# Reviewing a helical minibinder against phosphocarrier protein HPr

A surface built largely from small side chains poses a chemical problem: a binder must bury enough nonpolar area to hold on while accommodating the hydroxyls and charges scattered among it. This site on the phosphocarrier protein HPr from Tessaracoccus is such a surface, with alanines, glycines and serines interspersed with larger hydrophobic and charged residues.

The target sequence, which may be one domain of the protein: MAVGIVVVSHSRRLAEAAVDLALQMVHDDPPPIALAAGTIDGGIGTDATAVTSAISEVDQGDGVVIFVDIGSAVMSAELGIELYGFGGHDIRVLAAPFVEGIMAGVIKVASGAGIDEVEAECVAAMGPKQAHLGTPEQVSAAPESNRSAQARGEARLVNEAGLHARPAAMFVAKARQFDAQVLVSKGVIGPAPATSSIGLATLDARMGDSLFIEATGAQAQEAVDALVRLIESDFAG

The starting design, a two-helix minibinder of 73 residues: HHLTSEEKEEEEAEKRNYAEILALGFKELKEILEEIAEAIKNGTLTKALIAKLQQDINAFLIVALMYKKKFLQ

Modelled complex:
């Protein structure tokens, strides 16, 4: 039996490429690997129920390690563990680099290592690159742009409550006025559809945070302009 | 002697906000489910509509985890 590997990513293509690269390092029996990446229709996003399914697919009783691509995927991974429940005793979301961690994990699991050793190697996987380049300063996170987006905007929240229930409801109502598909991000958190109050709440957006707005559709620019104006007007209407 | 009066009021306001956002989310979820039910009846259900439901449910579960981390031990 072997430690299971789950790869959580907002992008299925990214997850597949990372796994394909890591599997070049293994000649014999590949470790048990499952992906929880993207949405069912092939879009960008994460899904906690997909994480639960992936855990179930690879859990052989020797533990499961989970890799995540960016910060908001951590919450989907943690929720997927909660949903999997008491049947999974040793399931760990690793504080590891995505590509280097997956490579180290695949190699160590294939060698028959237990979960403690797998975790240690994956967490340490940034070491050779850091030693060569030096420790980088904190990098500002920017959301990955949707290549098909027809309009973009950015606005800083100025209201004391942030994107709470009333501002979220106003945002949703405004977005629905336009023939456009609108996505909202806060740094690496998201994207969330502008038509979902509960989705906007997952951004945990507070006063002073900047929201990145992307839209596609016939009224994409109009939607972005209106939503930026709504945010900048302190949700005055 | 842990929370000031002001901190306790802020905590309660945040809890009320979670309740309000869940209520708003529930109305929106009902709309999605009604749309899915109609699409099934008409034979027009798509993967995109299912993905919309899945993302909405995922957001509910994330918000619940956020509350648990902040206010439940």
């Amino acid at each position: 039996m072997a430690v299971g590997i789950v790869v959580v990513s907002h992008s299925r293509r990214l997850a597949e490429a990372a796994v394909d690269l890591a599997l070049q390092m293994v000649h014999d029996d590949p470790p048990p690997i499952a992906l929880a990446a993207g949405t069912i229709d092939g879009g960008i996003g994460t899904d906690a129920t997909a994480v639960t399914s992936a855990i179930s697919e690879v859990d052989q009783g020797d533990g499961v390690v989970i890799f995540v691509d960016i910060g908001s995927a951590v919450m989907s991974a943690e929720l997927g563990i909660e949903l999997y429940g008491f049947g999974g005793h040793d399931i760990r979301v690793l504080a590891a680099p995505f590509v280097e961690g997956i490579m180290a994990g695949v190699i160590k699991v294939a060698s028959g290592a237990g979960i403690d050793e797998v975790e240690a190697e994956c967490v340490a996987a940034m070491g050779p690159k850091q030693a060569h380049l030096g420790t980088p300063e904190q990098v500002s996170a920017a959301p990955e742009s949707n290549r098909s987006a027809q309009a973009r905007g950015e606005a800083r929240l100025v209201n004391e409550a942030g994107l709470h229930a009333r501002p979220a409801a106003m945002f949703v109502a405004k977005a629905r006025q336009f023939d456009a598909q609108v996505l909202v991000s806060k740094g690496v958190i998201g994207p969330a559809p502008a038509t979902s109050s509960i989705g906007l709440a997952t951004l945990d957006a507070r006063m002073g945070d900047s929201l990145f707005i992307e839209a596609t559709g016939a009224q994409a620019q109009e939607a972005v302009d209106a939503l930026v104006r709504l945010i900048e007007s302190d949700f005055a209407g | 002697h842990h929370l000031t009066s002001e901190e306790k009021e802020e905590e309660e306001a945040e809890k009320r906000n979670y309740a309000e956002i869940l209520a708003l989310g529930f109305k929106e979820l009902k709309e999605i489910l009604e749309e899915i039910a109609e699409a099934i009846k008409n034979g027009t259900l798509t993967k995109a509509l299912i993905a919309k439901l899945q993302q909405d449910i995922n957001a509910f579960l994330i918000v619940a985890l956020m509350y648990k981390k902040k206010f439940l031990q």

All structures and outcomes here come from computed predictions of the interface, and no affinity has been measured. Each trial mutates the incumbent, meaning the best design so far, and is compared with it. Mutations are always in the binder, and target residues are marked as such.

## Trial 1: L22F

L22F is predicted to be neutral. On helix 1, L22 only grazes target I198, and the larger phenylalanine does no more. Binder V63 gains a contact with target T202, but no advantage follows and the starting design remains the incumbent.

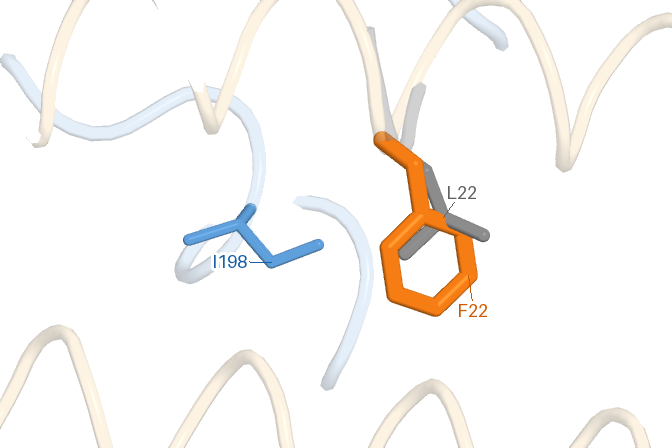
L22F beside target I198, with the old side chain in gray, the new one in orange and target residues in blue. The close-ups each come from a single predicted structure, whose polar contacts are dashed; the description keeps to bonds found in a majority of the models.

## Trial 2: F60M

F60M scores below the incumbent and is dropped. Both side chains rest against target I198 from helix 2, and binder N58 even gains a hydrogen bond to target S76. The contacts do not explain the decline, though a flexible methionine may fill this space less well than a rigid ring.

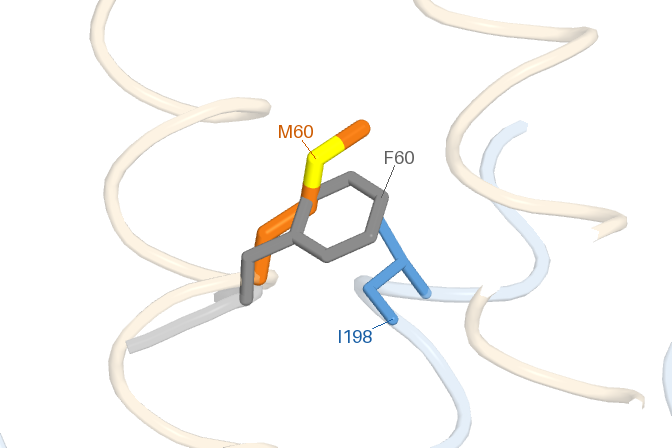
F60M next to target I198.

## Trial 3: I21F/D56E

The pair I21F/D56E is predicted to boost binding. On helix 1, I21 lies against target A165, I198 and A201. F21 gives up I198, keeps both alanines and adds target H164, A168 and S197, a mostly small-residue patch that plausibly suits a broad ring.

On helix 2, E56 preserves the aspartate's hydrogen bond to target S196 and, being longer, also reaches target I198. Neither mutation can be credited alone, and both are carried forward.

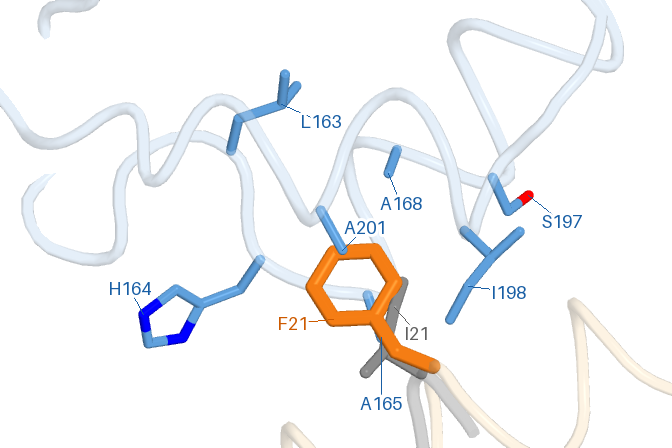
I21F among target H164, A165, A168, S197, I198 and A201.

## Trial 4: F21M

By the score, F21M is inferior. Methionine retains target A165, A168 and A201 but loses the ring's contacts with target H164 and S197. New contacts from binder E20 to target A165 and binder M66 to target M75 do not compensate. The ring's breadth appears to matter, and F21 stays.

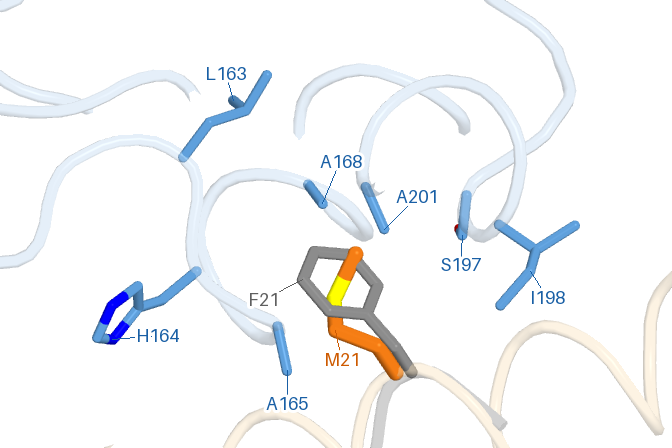
F21M with target H164, A165, A168, S197 and A201.

## Trial 5: F21V/I62L

Together, F21V/I62L are predicted to be deleterious. V21 touches target A165, I198 and A201, as the original isoleucine does, forfeiting target H164, A168 and S197. On helix 2, L62 keeps target T202 but trades target M75 for L79, while binder V63 loses target A201. Removing the ring is a plausible cause, given F21M, but the effects are not separated here. Neither mutation is kept.

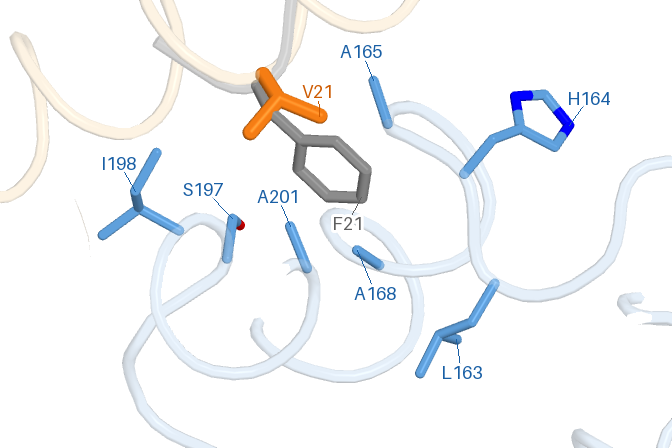
F21V with target H164, A165, A168, S197, I198 and A201.

## Trial 6: E28T

E28T scores far below the incumbent. From helix 1, E28 lies along target S196 and S197, hydrogen bonding to the S197 side chain and the backbone of target S197 and I198. Threonine merely brushes target R176 and T195. A carboxylate suits the exposed backbone amides at the start of a helix, and threonine probably lacks both the reach and the charge to replace it. E28 stays.

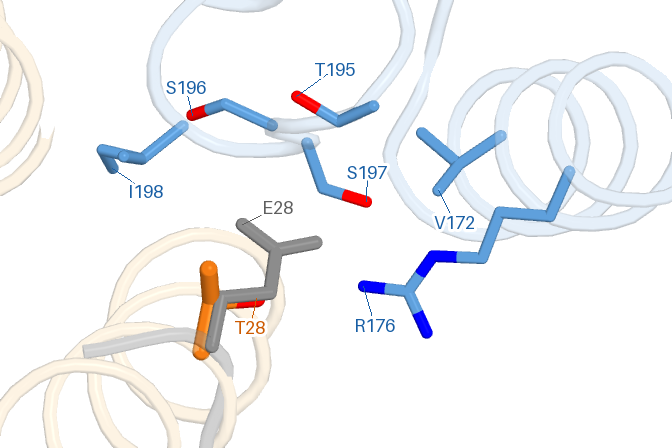
E28T near target R176, T195, S196, S197 and I198.

## Trial 7: E31Q

The score is essentially unchanged by E31Q. On helix 1, E31 forms a salt bridge with target R176, whereas the uncharged glutamine makes only glancing contact. The bridge seems to contribute little, as is common when water competes for the charges, and the incumbent stands.

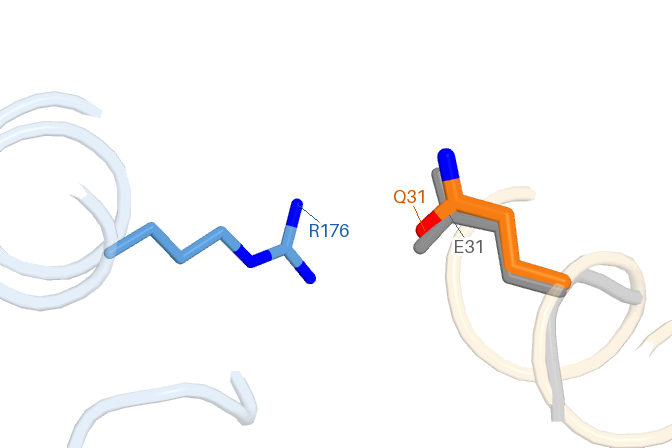
E31Q beside target R176.

## Trial 8: E14W

E14W is predicted to diminish binding and is set aside. The helix 1 glutamate pairs with target R206, while tryptophan loses that salt bridge and scarcely reaches target D204. The likely cost is a charge pair surrendered without any useful burial of the indole.

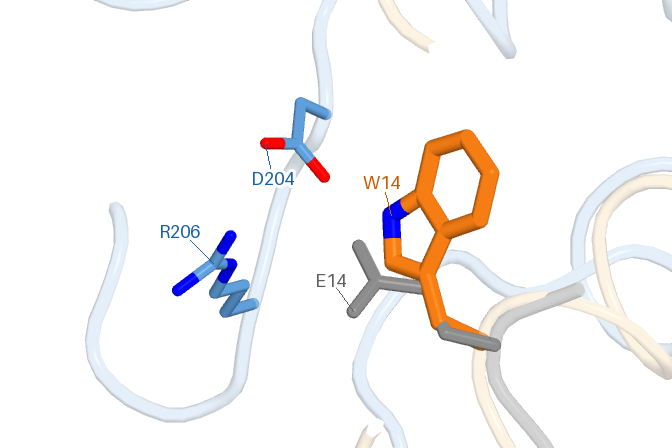
E14W with target D204 and R206.

## Trial 9: F60H

F60H scores level with the incumbent, so F60 remains. Histidine sits against target I198 just as phenylalanine does. Since methionine fares worse with the same partner, a flat ring may count for more here than hydrophobicity alone.

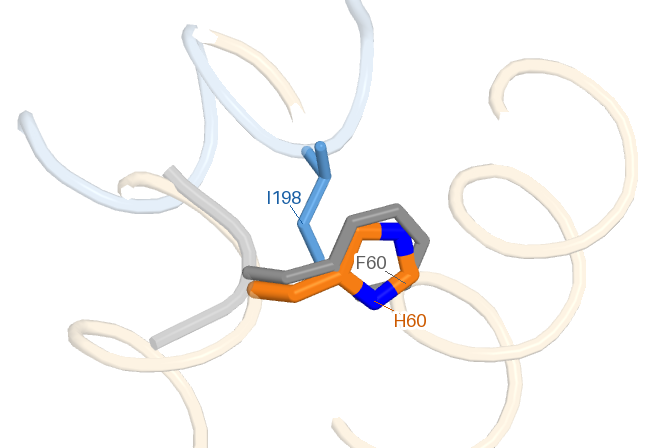
F60H next to target I198.

## Trial 10: E31K

The charge reversal E31K is predicted to be neutral. It replaces the salt bridge to target R176 with a positive charge near that arginine. Alongside E31Q, this suggests that charge at position 31 matters little, perhaps because these long side chains can turn toward solvent. The incumbent keeps E31.

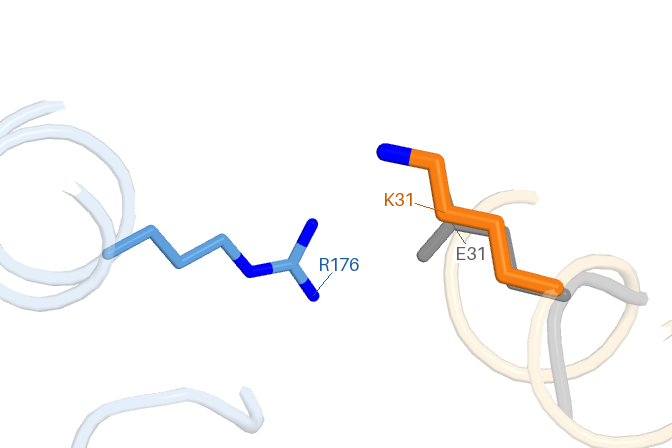
E31K beside target R176.

## Trial 11: L22F

L22F, now tried on the I21F/D56E background, is superior by the score and joins the incumbent. Where leucine skims target I198, phenylalanine now settles against it. Binder V63 again gains target T202, but that also happens in the neutral first trial, so the ring's closer fit is the likelier explanation. The intervening mutations may have altered the space around target I198, which shows why a neutral substitution can deserve retesting.

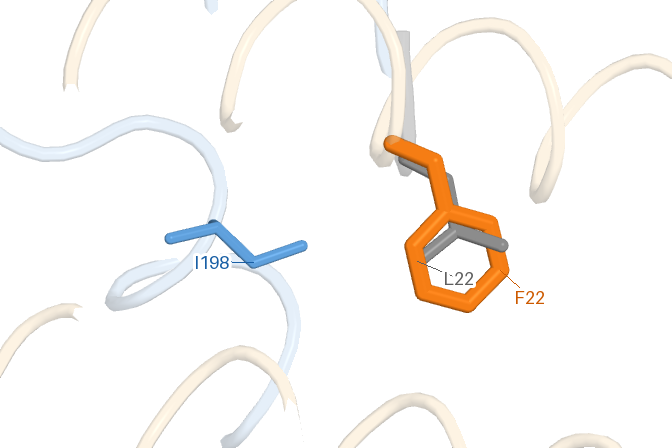
L22F with target I198.

## Trial 12: F26D

F26D is predicted to be beneficial. On helix 1, F26 has no consistent target partner, whereas aspartate meets target H10. The binder also shifts on the target: its L29 and F60 gain target I70, and its Q55 gains target P193. A carboxylate can suit a neighboring histidine, but the benefit may come as much from the new seating. D26 is carried forward.

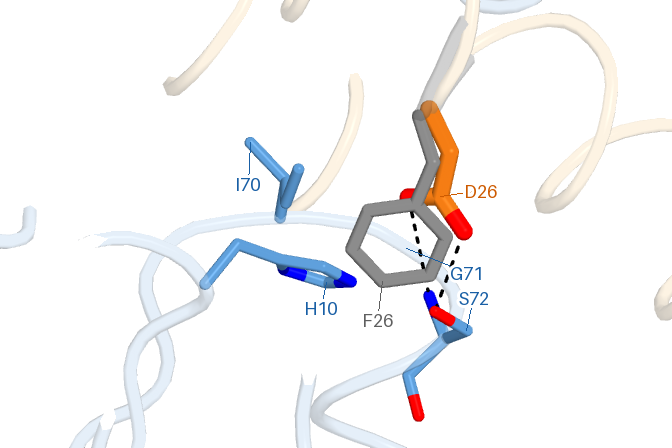
F26D near target H10, I70, G71 and S72, with the old binder laid onto the new pose.

## Trial 13: I62L

Alone, I62L scores about the same as the incumbent and is not adopted. Either isomer contacts target T202. The pose moves, bringing binder F22 against target I44 and binder D26 into a salt bridge with target R13, while binder L29 and F60 leave target I70. These gains and losses may cancel.

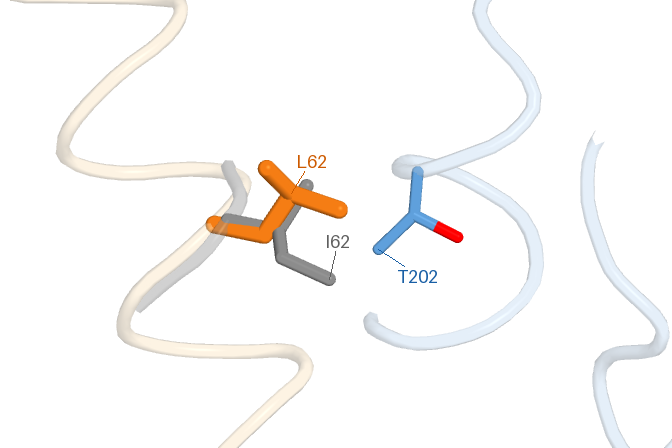
I62L beside target T202, with the old binder overlaid on the new pose.

## Trial 14: M66L

M66L is predicted to diminish binding sharply. From helix 2, M66 extends to target D204, but leucine manages only a faint touch on target A201. The binder shifts, and its L29 and F60 lose target I70. Those same losses are tolerated with I62L, albeit with compensating contacts, so methionine's unbranched reach may be what is missing. M66 is retained.

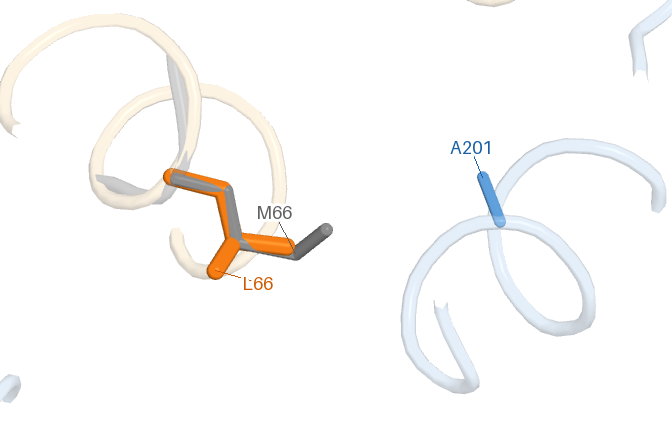
M66L near target A201, with the old binder overlaid on the new pose.

## Trial 15: L33W

L33W is neutral by the score. On helix 1, L33 only brushes target I44, and tryptophan finds no stable partner. Although the pose shifts and binder D26 picks up target I70, the added bulk appears to bury nothing useful. The incumbent is unchanged.

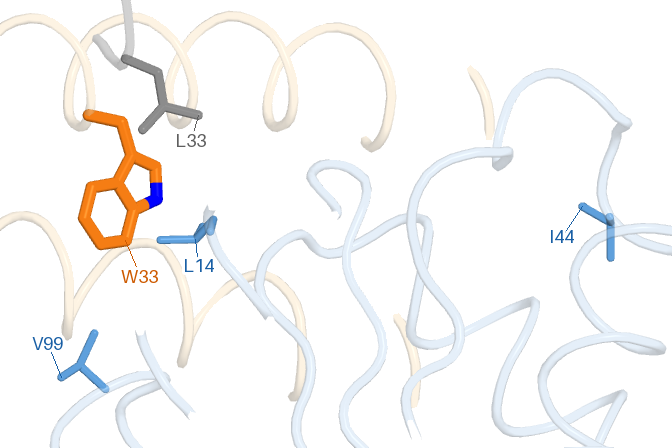
L33W with target L14, I44 and V99.

## Trial 16: L72V

L72V scores on a par with the incumbent and is not kept. At the end of helix 2, leucine has marginal contact with target E78, and the shorter valine has no lasting contact. Despite a shift in pose, this position seems peripheral.

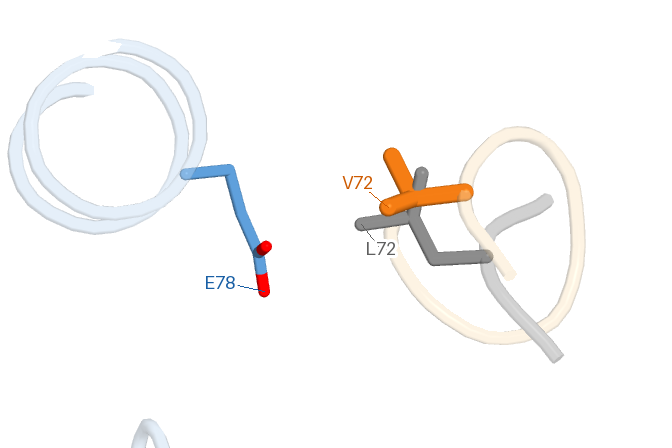
L72V near target E78.

## Trial 17: E28R

E28R is predicted to be strongly deleterious. In the incumbent, E28 still lies along target S196 and S197 and hydrogen bonds to the latter's side chain and backbone. The arginine variant cannot be placed reliably, so its contacts are unknown. A long, positive donor is presumably a poor substitute for an acceptor, consistent with the need for a carboxylate suggested by E28T. E28 stays.

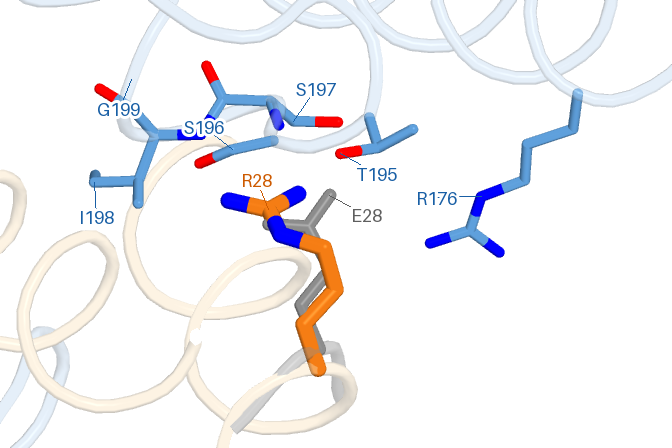
E28R near target S196, S197 and I198, with the variant laid onto the earlier design's pose.

## Trial 18: F22N

F22N is far inferior by the score and is rejected. In the incumbent's pose, F22 nestles against target G71, M75 and I198. Asparagine keeps only a slight touch on I198, the binder moves, and its L29 loses target I70. A small polar amide probably leaves this nonpolar patch poorly covered.

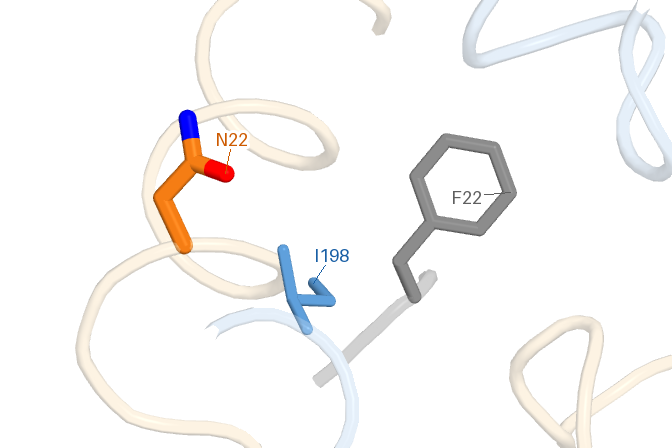
F22N beside target I198, with the old binder overlaid on the new pose.

## The final design: I21F/L22F/F26D/D56E

The best design is the incumbent established in trial 12. It scores far above the starting design, and its interface is predicted with confidence.

Its sequence: HHLTSEEKEEEEAEKRNYAEFFALGDKELKEILEEIAEAIKNGTLTKALIAKLQQEINAFLIVALMYKKKFLQ

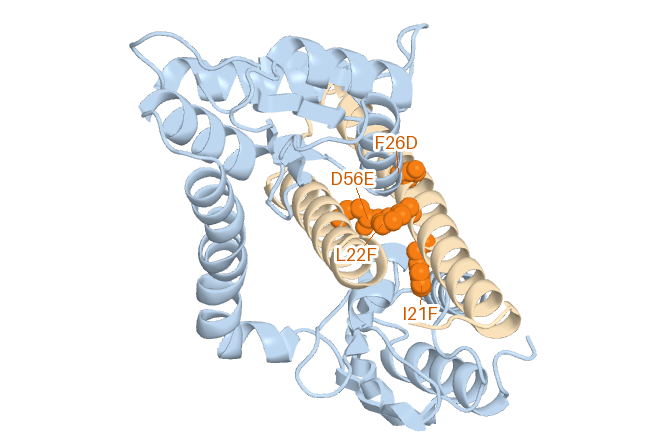
The final complex, with the target in pale blue, the binder in pale orange and side chains that differ from the start as orange spheres.

## What this target wants from a binder

The predictions favor an interface centered on target S196, S197 and I198. Binder position 28 is best served by glutamate, which hydrogen bonds to target S197. Phenylalanine is favored at 21, spanning target H164 and the nearby alanines, and, once I21F/D56E is present, at 22, where it finally covers target G71, M75 and I198. Aspartate is preferred to phenylalanine at 26, beside target H10, in a pose that also engages target I70.

On helix 2, the predictions favor methionine at 66 and a ring at 60, although the latter is tested only before the pose shifts. Binder E56, A59 and V63 help surround target I198, but their individual contributions are not isolated.

The predictions weigh most heavily against threonine or arginine at 28, asparagine at 22 and leucine at 66. They also disfavor methionine at 21 or 60 and tryptophan at 14, though the E14 salt bridge is not among the final contacts. Changing the charge at 31, or making the hydrophobic swaps tried at 33, 62 and 72, offers no predicted gain.